Tuning an antibody Fv against ribosomal protein uL30

The antibody covers a patch of uL30 made up of a helix, the positively charged loop that follows it, a short strand and part of a second helix. The target is large ribosomal subunit protein uL30 from the Terrabacteria group, and the sequence may represent one domain of it. All structures and effects described here are computed predictions, and none has been verified by measurement.

Target: MSSLRITYKKSIIGYSHDQKATVRSLGLRKLNQMVVHPDSPSLRGMLFKVRHLVTFEEVADVAPTPPQNEDADNETSRVAPA

Starting Fv: VH: QVQLVQSGAEVKKPGSSVKVSCKASGYTFTYYMIHWVRQAPGQGLEWIGYIFPSDGDTEYNQKFKDKATITADESTNTAYMELSSLRSEDTAVYYCARGGLAFDYWGQGTLVTVSS VL: DIQMTQSPSTLSASVGDRVTITCSASSSILIVHWYQQKPGKAPKLLIYTTNNLQSGVPARFSGSGSGTEFTLTISSLQPDDFATYYCHQHASDPDTFGQGTKVEVK

Computed backbone of the complex, before any changes:
């Protein structure tokens, strides 16, 4: 599962109510704040609407992880697809 | 796995204060807001405010601006809410929730009972 | 402040029924989120951004709507679905929730 890290780059002052609401719905309130959300078509639509105000990059999710000892005991790539 | 674990129930006298903690684990604490929501007995959900832990940015529902103070400690991945000048109508369950788009993970709730 | 008004406040239903809960916003909003709450438990996210199922939520739940009118639908009510449901807007401060809809056994 991939996620997007979204960064608020340009003030919404002077933009439409719809664009303001979209930025706030993403959880962004101040310039340079970053949030992470799971990638989805809905998220991509919101990002397109405010593409001039935010930037984003695909990141590996810091997702719910298996037990911590797993990597210490099996510190190999064999954890993948298995 | 994402968890928010809150401090235990409190019984307080009117006029006192209480500080509720919300310890986060299983994710990068600074990538999400922590919101506080209260639920009075038999009532619905009421938003109190948020903190963005990375920069300390807070905002409060105007109803709670003089009642609640929200803080966070990045070094312990813990958010706090202090309620001051407690009155009986402050009796409620108080939840913390992780937020960005929606409130996808919630703490178990902290019952604060204010009685003389 | 954006008022979120749910209808009905209480709904009596039987297992297998199709259940629809409506959330009306006092002004136009882009999206809502839906939560389920059982007695003594924290709310649980069901649907985010109007129509996306949260991970682990059964496919019998669905959401739709736009503007001022949004709905949560349970296509075939199951025993686990007797609970209170809340809609939520997160775009305009303060965040607001609907007053809740209790779905109870007929």
């Amino acid at each position: 599962m991939s996620s997007l890290r979204i960064t608020y780059k340009k003030s919404i002052i002077g933009y439409s109510h719809d664009q303001k609401a979209t930025v706030r719905s993403l959880g962004l309130r101040k310039l340079n704040q970053m949030v992470v959300h799971p990638d989805s078509p809905s998220l991509r639509g919101m990002l397109f609407k405010v593409r001039h105000l935010v930037t984003f990059e695909e990141v590996a999710d810091v997702a719910p992880t298996p037990p911590q000892n797993e990597d210490a005991d099996n510190e190999t790539s064999r954890v993948a697809p298995a | 796995q994402v968890q928010l674990v809150q401090s235990g129930a409190e019984v307080k006298k009117p006029g006192s204060s209480v500080k509720v903690s919300c310890k986060a684990s299983g994710y990068t604490f600074t990538y999400y807001m922590i919101h506080w929501v209260r639920q009075a007995p038999g009532q619905g959900l009421e938003w109190i405010g948020y903190i963005f832990p990375s920069d300390g940015d807070t905002e409060y529902n105007q109803k709670f601006k003089d009642k609640a103070t929200i803080t966070a400690d990045e070094s312990t991945n813990t958010a706090y809410m202090e309620l001051s000048s407690l009155r009986s109508e402050d009796t409620a369950v108080y939840y913390c929730a992780r937020g960005g788009l929606a409130f996808d993970y919630w703490g178990q709730g902290t019952l604060v009972t204010v009685s003389s | 402040d954006i008022q979120m008004t749910q209808s009905p406040s209480t709904l009596s239903a039987s297992v297998g029924d199709r259940v629809t809960i409506t959330c009306s916003a006092s002004s136009s909003i882009l999206i809502v989120h839906w939560y389920q709450q059982k007695p003594g438990k924290a709310p649980k996210l069901l649907i985010y951004t109007t129509n996306n199922l949260q991970s682990g939520v059964p496919a019998r739940f669905s959401g739709s709507g736009s503007g001022t009118e949004f709905t949560l639908t349970i296509s075939s009510l199951q025993p686990d679905d007797f609970a209170t449901y809340y809609c939520h807007q997160h775009a305009s401060d303060p965040d607001t929730f609907g007053q809740g809809t209790k779905v109870e056994v007929k």

Numbering is sequential along each chain. Antibody residues carry a VH or VL label, and unlabelled residues belong to the target. Each mutant is compared with the parent, meaning the best design up to that point.

The first mutant combines VH G26Y and VH G100S. VH Gly26, in CDR-H1, grazes Val62 and Ala63, while VH Gly100, in CDR-H3, lightly touches Ser25, Leu26, Gly27 and His37. Per the model, the pair probably leaves recognition intact. VH Tyr26 only brushes Ala63. VH Ser100 hydrogen-bonds to His37 and the Val36 backbone, and the VH Leu101 backbone also bonds to His37. These bonds may only repay the cost of shedding water. The parent stays.

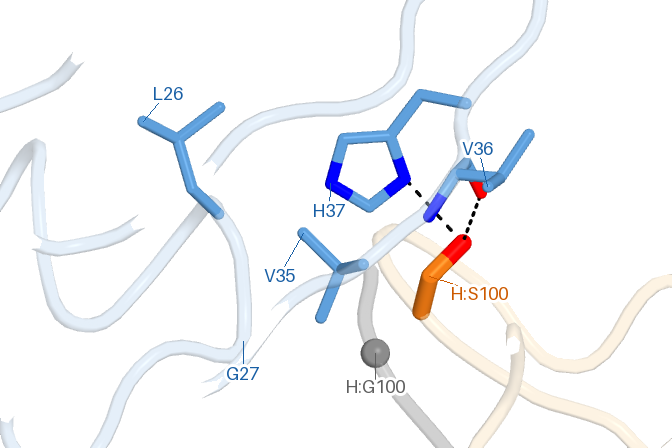
VH G100S beside Val36 and His37, with the old side chain gray, the new one orange and target residues blue. The close-ups each come from a single predicted structure, whose polar contacts are dashed; the text goes by what most predictions agree on, which may be fewer bonds.

Next come VH D55E and VH G100L. VH Asp55, in CDR-H2, hydrogen-bonds to Gln33, and VH Gly100 lies near Leu26 and His37. Against the parent, predicted binding shows a large advantage to the parent. The mutant cannot be placed reliably on the target. Leucine may be too bulky for the glycine's space, or the longer acid may misalign with Gln33, but the two cannot be separated.

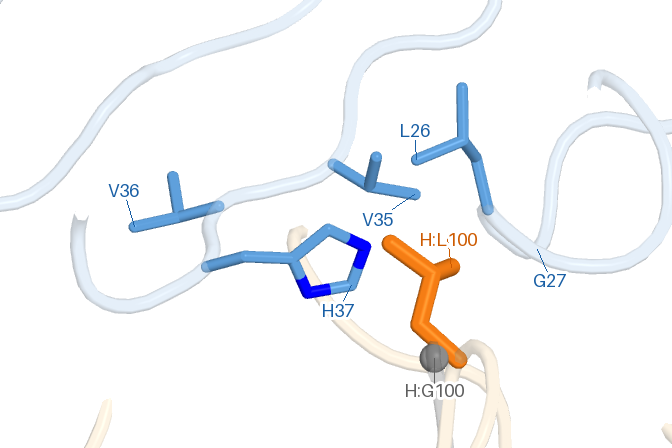
VH G100L near Leu26, Gly27 and His37, with the mutant laid onto the parent's pose.

VH Y50G is paired with VH Y105F. VH Tyr50, in CDR-H2, rests against Arg29, and VH Tyr105 has no lasting target contact. With these introduced, the predicted verdict is no change. Neither new residue holds on to the target, but VH Glu59 forms a salt bridge with Arg29 and the VH Leu101 backbone bonds to His37, perhaps making up for the lost ring. Neither change is kept.

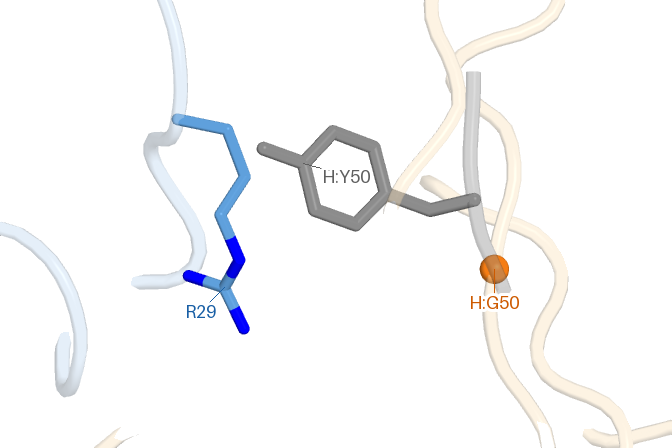
VH Y50G next to Arg29.

Another mutant carries VH D57E and VL I31G. VH Asp57, in CDR-H2, packs against Lys30, forms a salt bridge with it and hydrogen-bonds to Gln33. VL Ile31, in CDR-L1, skims Ser25 and Met46. Swapping these in is expected to leave a weaker binder. No dependable pose emerges, so the cause is open: glutamate may overreach, or glycine may loosen the loop. The parent stands.

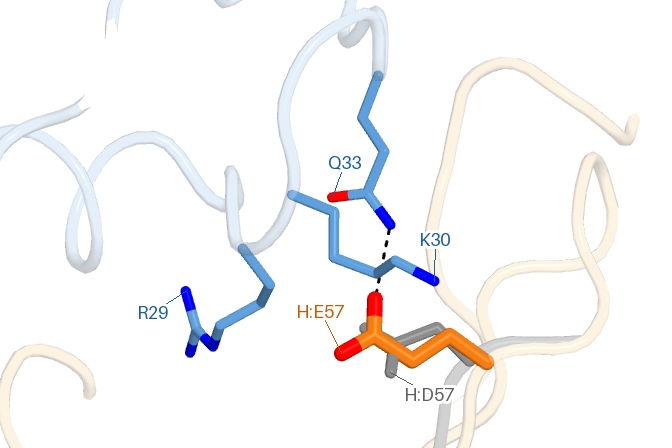
VH D57E with Arg29, Lys30 and Gln33.

VH G100A adds just a methyl group to the glycine lying near Ser25, Leu26, Gly27 and His37. The model estimates that binding is essentially unchanged. The alanine brushes Val36 and His37, and the VH Leu101 backbone bond to His37 appears again, while VL Leu30 slips off Ala21. A small side chain seems to fit without adding much, and glycine is retained.

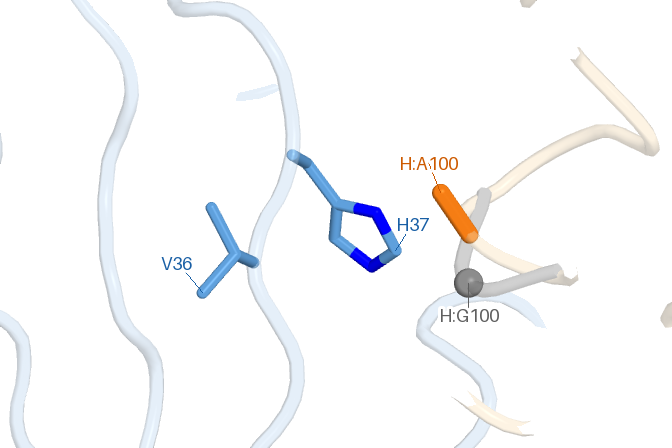
VH G100A near Val36 and His37, with the parent laid onto the mutant's pose.

VH Y50R replaces the tyrosine resting against Arg29. Per the model, it probably enhances recognition. That is surprising, because VH Arg50 puts a positive charge close to Arg29. Arginines can stack, and nearby antibody acids might offset the repulsion, but the contacts do not really explain the gain. The VH Leu101 backbone bond to His37 shows up, as it also does in the neutral mutants. This becomes the parent.

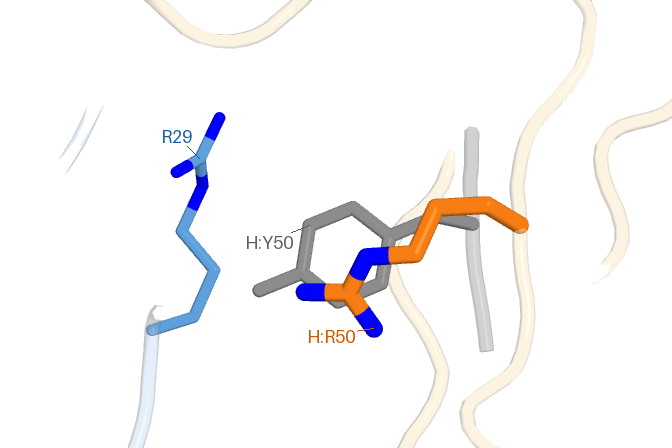
VH Y50R alongside Arg29.

VH D57L changes the aspartate that engages Lys30 and Gln33. In predicted binding, the advantage goes to the parent. Leucine still lies against Lys30 but can form neither the salt bridge nor the hydrogen bond, and VH Tyr31 loses its backbone bond to Val36. Packing alone apparently cannot replace the polar contacts, so the aspartate stays.

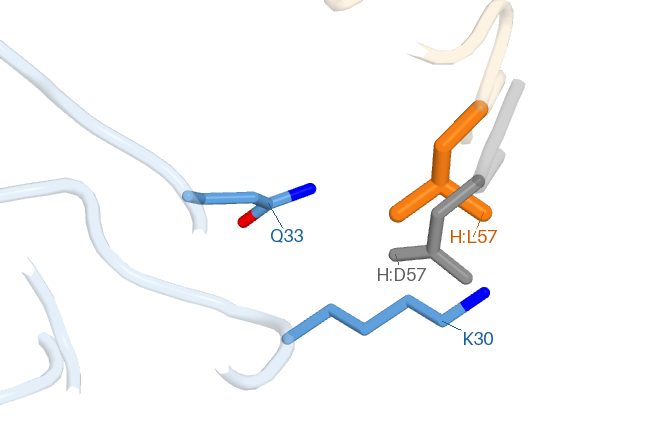
VH D57L with Lys30 and Gln33.

VH R50G comes together with VL I31L. VH Arg50 sits close to Arg29, and VL Ile31 now packs against Ser25. If both are introduced, the computed verdict is impairment. The pose shifts, with VH Gly50 out of contact and VL Leu31 leaning on Met46. VH Tyr32 bonds to the Val36 backbone, VH Glu59 meets Arg29 and VH Leu101 meets Met46, but CDR-L3 loses its hold on Ser25 and Arg29. That loss probably outweighs the gains, though either change could cause it. Both are dropped.

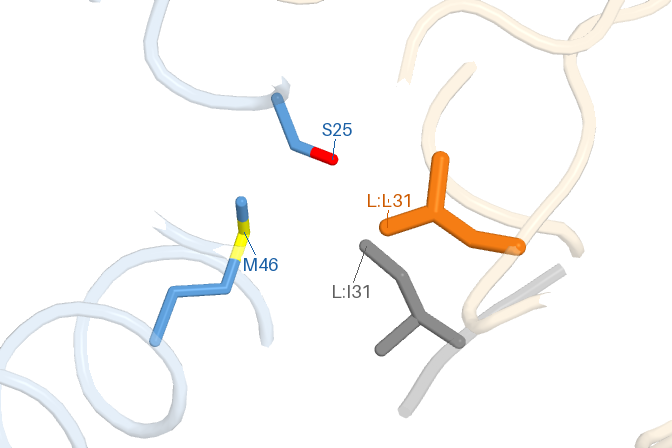
VL I31L with Ser25 and Met46.

VL D93F replaces a CDR-L3 aspartate that forms a salt bridge with Arg29. This swap is predicted to leave the Fv a weaker binder. The phenylalanine only grazes Arg24, and new packing between VH Glu59 and Arg29 does not compensate. The missing negative charge is the likely reason, and the parent is unchanged.

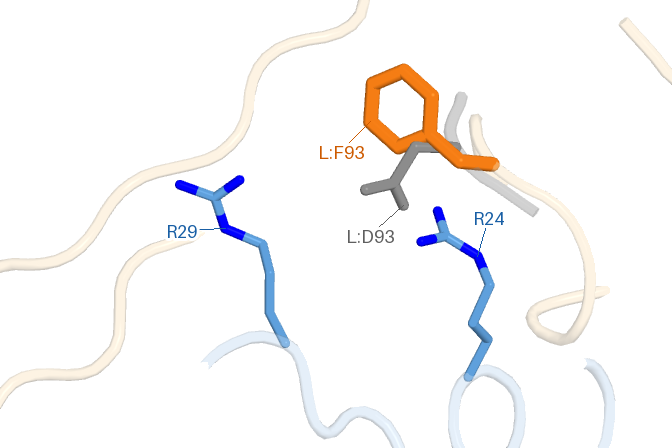
VL D93F near Arg24 and Arg29.

VL A91E alters the CDR-L3 alanine that sits against Ser25. The model estimates that it boosts binding. VL Glu91 packs against Ala21 and its backbone hydrogen-bonds to Arg24, although VH Phe52 loses touch with Val35. The longer side chain seems to seat the loop better on the helix. Its charge may also suit this basic area, but it makes no salt bridge. The change is carried forward.

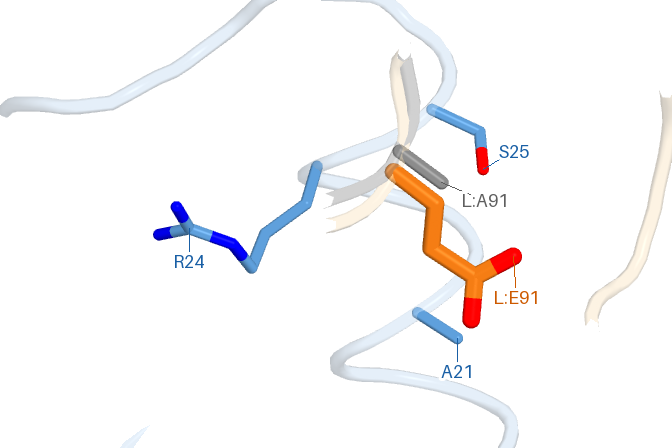
VL A91E among Ala21, Arg24 and Ser25.

VL D93F returns on this parent, where the aspartate forms salt bridges with Arg24 and Arg29. Per the model, it probably impairs recognition. The ring finds no stable partner. VH Glu59 pairs with Arg29, and VH Phe52 trades Arg29 for Val35, but neither rescues the mutant. Seeing this in two backgrounds strengthens the case for an acid here, and VL Asp93 remains.

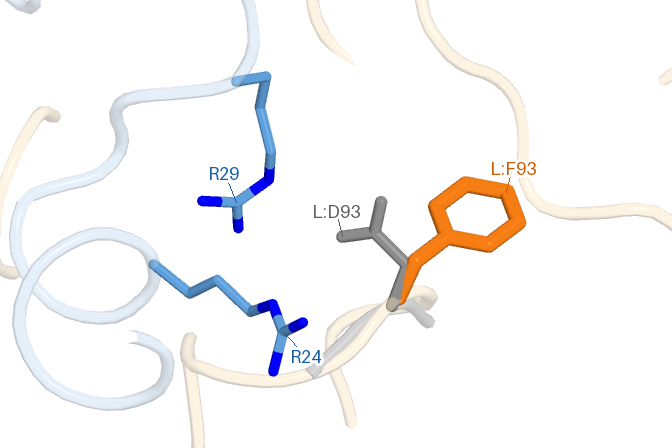
VL D93F with Arg24 and Arg29, in the VL Glu91 background.

VH T30S trims a CDR-H1 threonine that just reaches Met34. Against the parent, predicted binding is a tie. The serine makes no steady contact, so this peripheral position seems to contribute little. Threonine is kept.

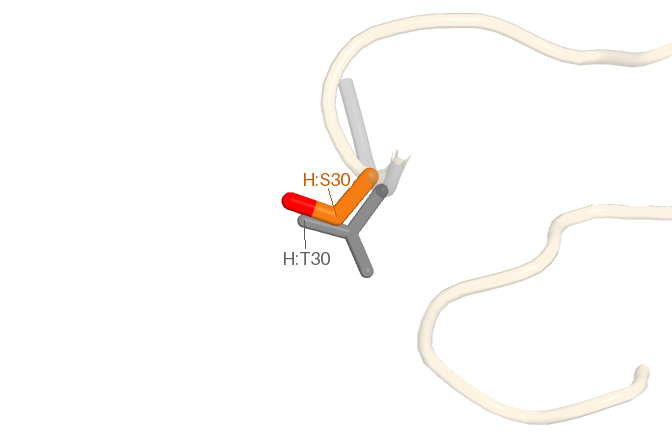
VH T30S, with no target residue close enough to be drawn.

VL H90N changes a CDR-L3 histidine whose backbone hydrogen-bonds to Arg29. With it introduced, the modelled verdict is impairment. Asparagine keeps that bond, packs against Ser25 and bonds to its backbone, while VH Phe52 comes off Arg29. The contacts offer no clear explanation, though the histidine ring may help shape the loop. The parent stays.

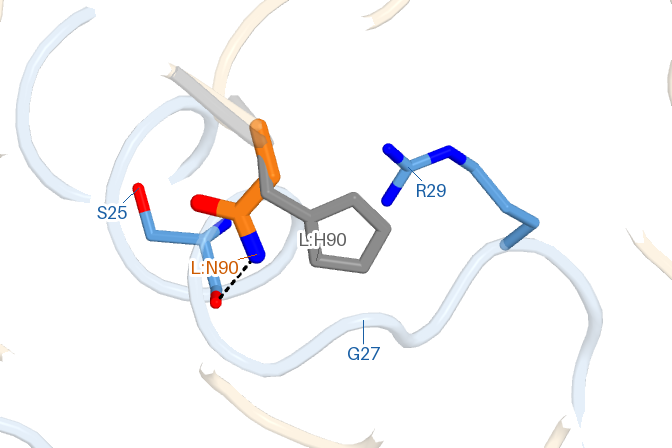
VL H90N near Ser25, Gly27 and Arg29.

VH D57E appears again, now with VL L30Q. VH Asp57 holds Lys30 and Gln33, and VL Leu30, in CDR-L1, covers Ala21 and Thr22. Swapping in the pair is expected to give a weaker binder. VH Glu57 still touches Lys30 and bonds to Gln33, but the salt bridge is gone. VL Gln30 keeps Ala21 and hydrogen-bonds to Asp18 and Thr22. Exposed hydrogen bonds may be poor payment for a salt bridge and a nonpolar contact, although neither change is isolated. Neither is kept.

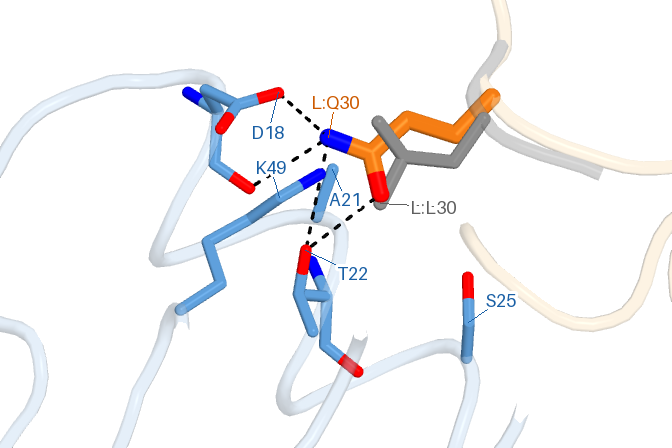
VL L30Q with Asp18, Ala21 and Thr22.

VL L30Y and VL E91F both face the first helix, where VL Leu30 covers Ala21 and Thr22, and VL Glu91 meets Ala21 and Arg24. The model estimates that they greatly diminish binding. VL Tyr30 leaves the leucine's site and only skims Ser25, Met46 and Lys49. VL Phe91 keeps Ala21 but lacks the backbone bond to Arg24. Two rings may be more than this surface can accommodate, and an acid is lost as well. The parent stands.

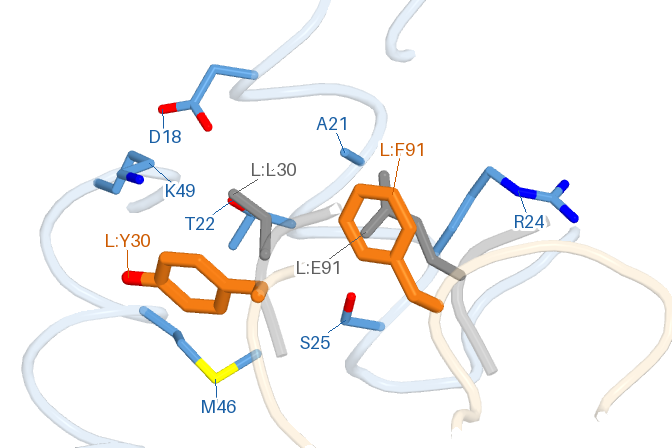
VL L30Y and VL E91F with Ala21, Thr22, Arg24 and neighboring residues.

VH Y32L is combined with VH G99L. VH Tyr32, in CDR-H1, packs against Val36, while VH Gly99, in CDR-H3, has no regular target contact. Per the model, the pair probably enhances recognition. The leucines themselves touch only lightly, VH Leu32 along Val35 to His37 and VH Leu99 at Gly27. Elsewhere, VH Phe52 regains Val35, VH Asp55 bonds to Gln33 and VL His90 settles on Ser25, while VH Tyr31 releases Arg5 and VL Ile31 leaves Ser25. The benefit may therefore come from repositioned loops, and neither change can take sole credit. Both join the parent.

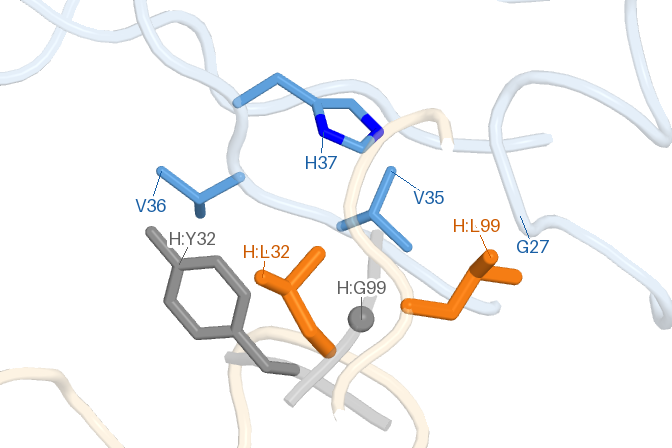
VH Y32L and VH G99L near Gly27, Val35, Val36 and His37.

VH F52L replaces the CDR-H2 ring lying across Gln33 and Val35. In predicted binding, the advantage is to the parent. Leucine reaches Gln33 but not Val35. VH Met33 also loses Gly27, VH Leu101 loses Leu26, and VL Glu91 loses its bond to Arg24. The broad ring probably steadies the wider interface, and it is retained.

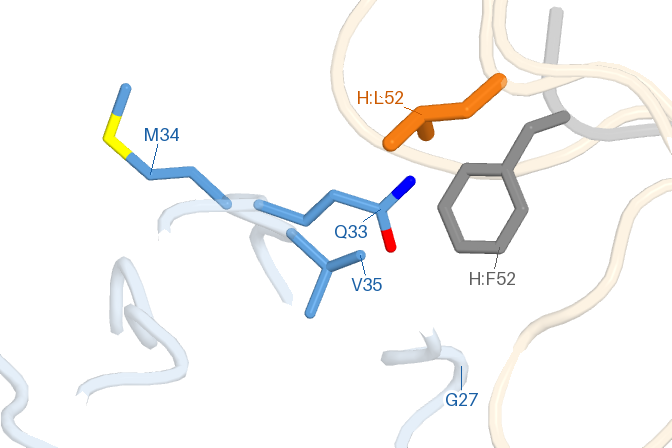
VH F52L with Gln33 and Val35.

The best design overall carries VH Y32L, Y50R and G99L, plus VL A91E. It is predicted to bind far better than the starting Fv, with a confidently modelled interface.

Final Fv: VH: QVQLVQSGAEVKKPGSSVKVSCKASGYTFTYLMIHWVRQAPGQGLEWIGRIFPSDGDTEYNQKFKDKATITADESTNTAYMELSSLRSEDTAVYYCARLGLAFDYWGQGTLVTVSS VL: DIQMTQSPSTLSASVGDRVTITCSASSSILIVHWYQQKPGKAPKLLIYTTNNLQSGVPARFSGSGSGTEFTLTISSLQPDDFATYYCHQHESDPDTFGQGTKVEVK

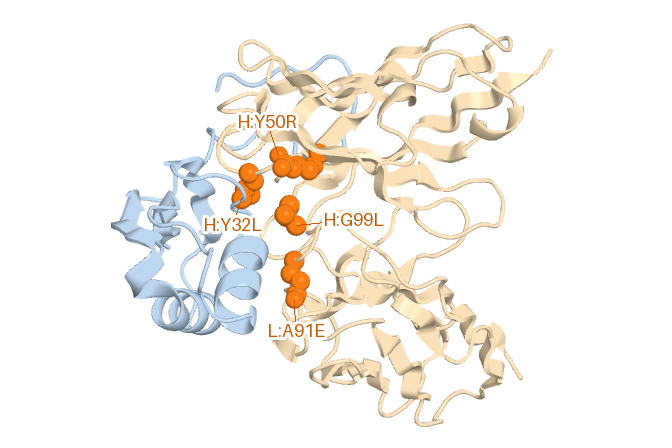
The final complex, with the target pale blue, the Fv pale orange and the side chains that differ from the start as orange spheres.

For this target, the predictions favor aspartates facing the basic residues: VL Asp93 for Arg24 and Arg29, and VH Asp57 for Lys30 and Gln33, with VH Asp55 also bonding to Gln33. Along the strand they favor an aromatic ring at VH 52 over Val35, with VH Tyr31 against Val36. Along the first helix they favor VL Leu30, VL His90 and VL Glu91. VH Leu101 supplies nonpolar contact with Leu26, His37 and Met46, and VH Met33 covers Gly27, though neither is varied here. Arginine at VH 50 and the leucine pair at VH 32 and 99 are preferred for less obvious reasons.

The predictions argue against hydrophobic replacements for VH Asp57 or VL Asp93, leucine at VH 52 and asparagine at VL 90. On the evidence of paired changes only, be wary of lengthening the CDR-H2 aspartates, going beyond alanine or serine at VH 100, or putting rings at VL 30 and 91. Extra hydrogen bonds alone are no guarantee of better predicted binding on this surface.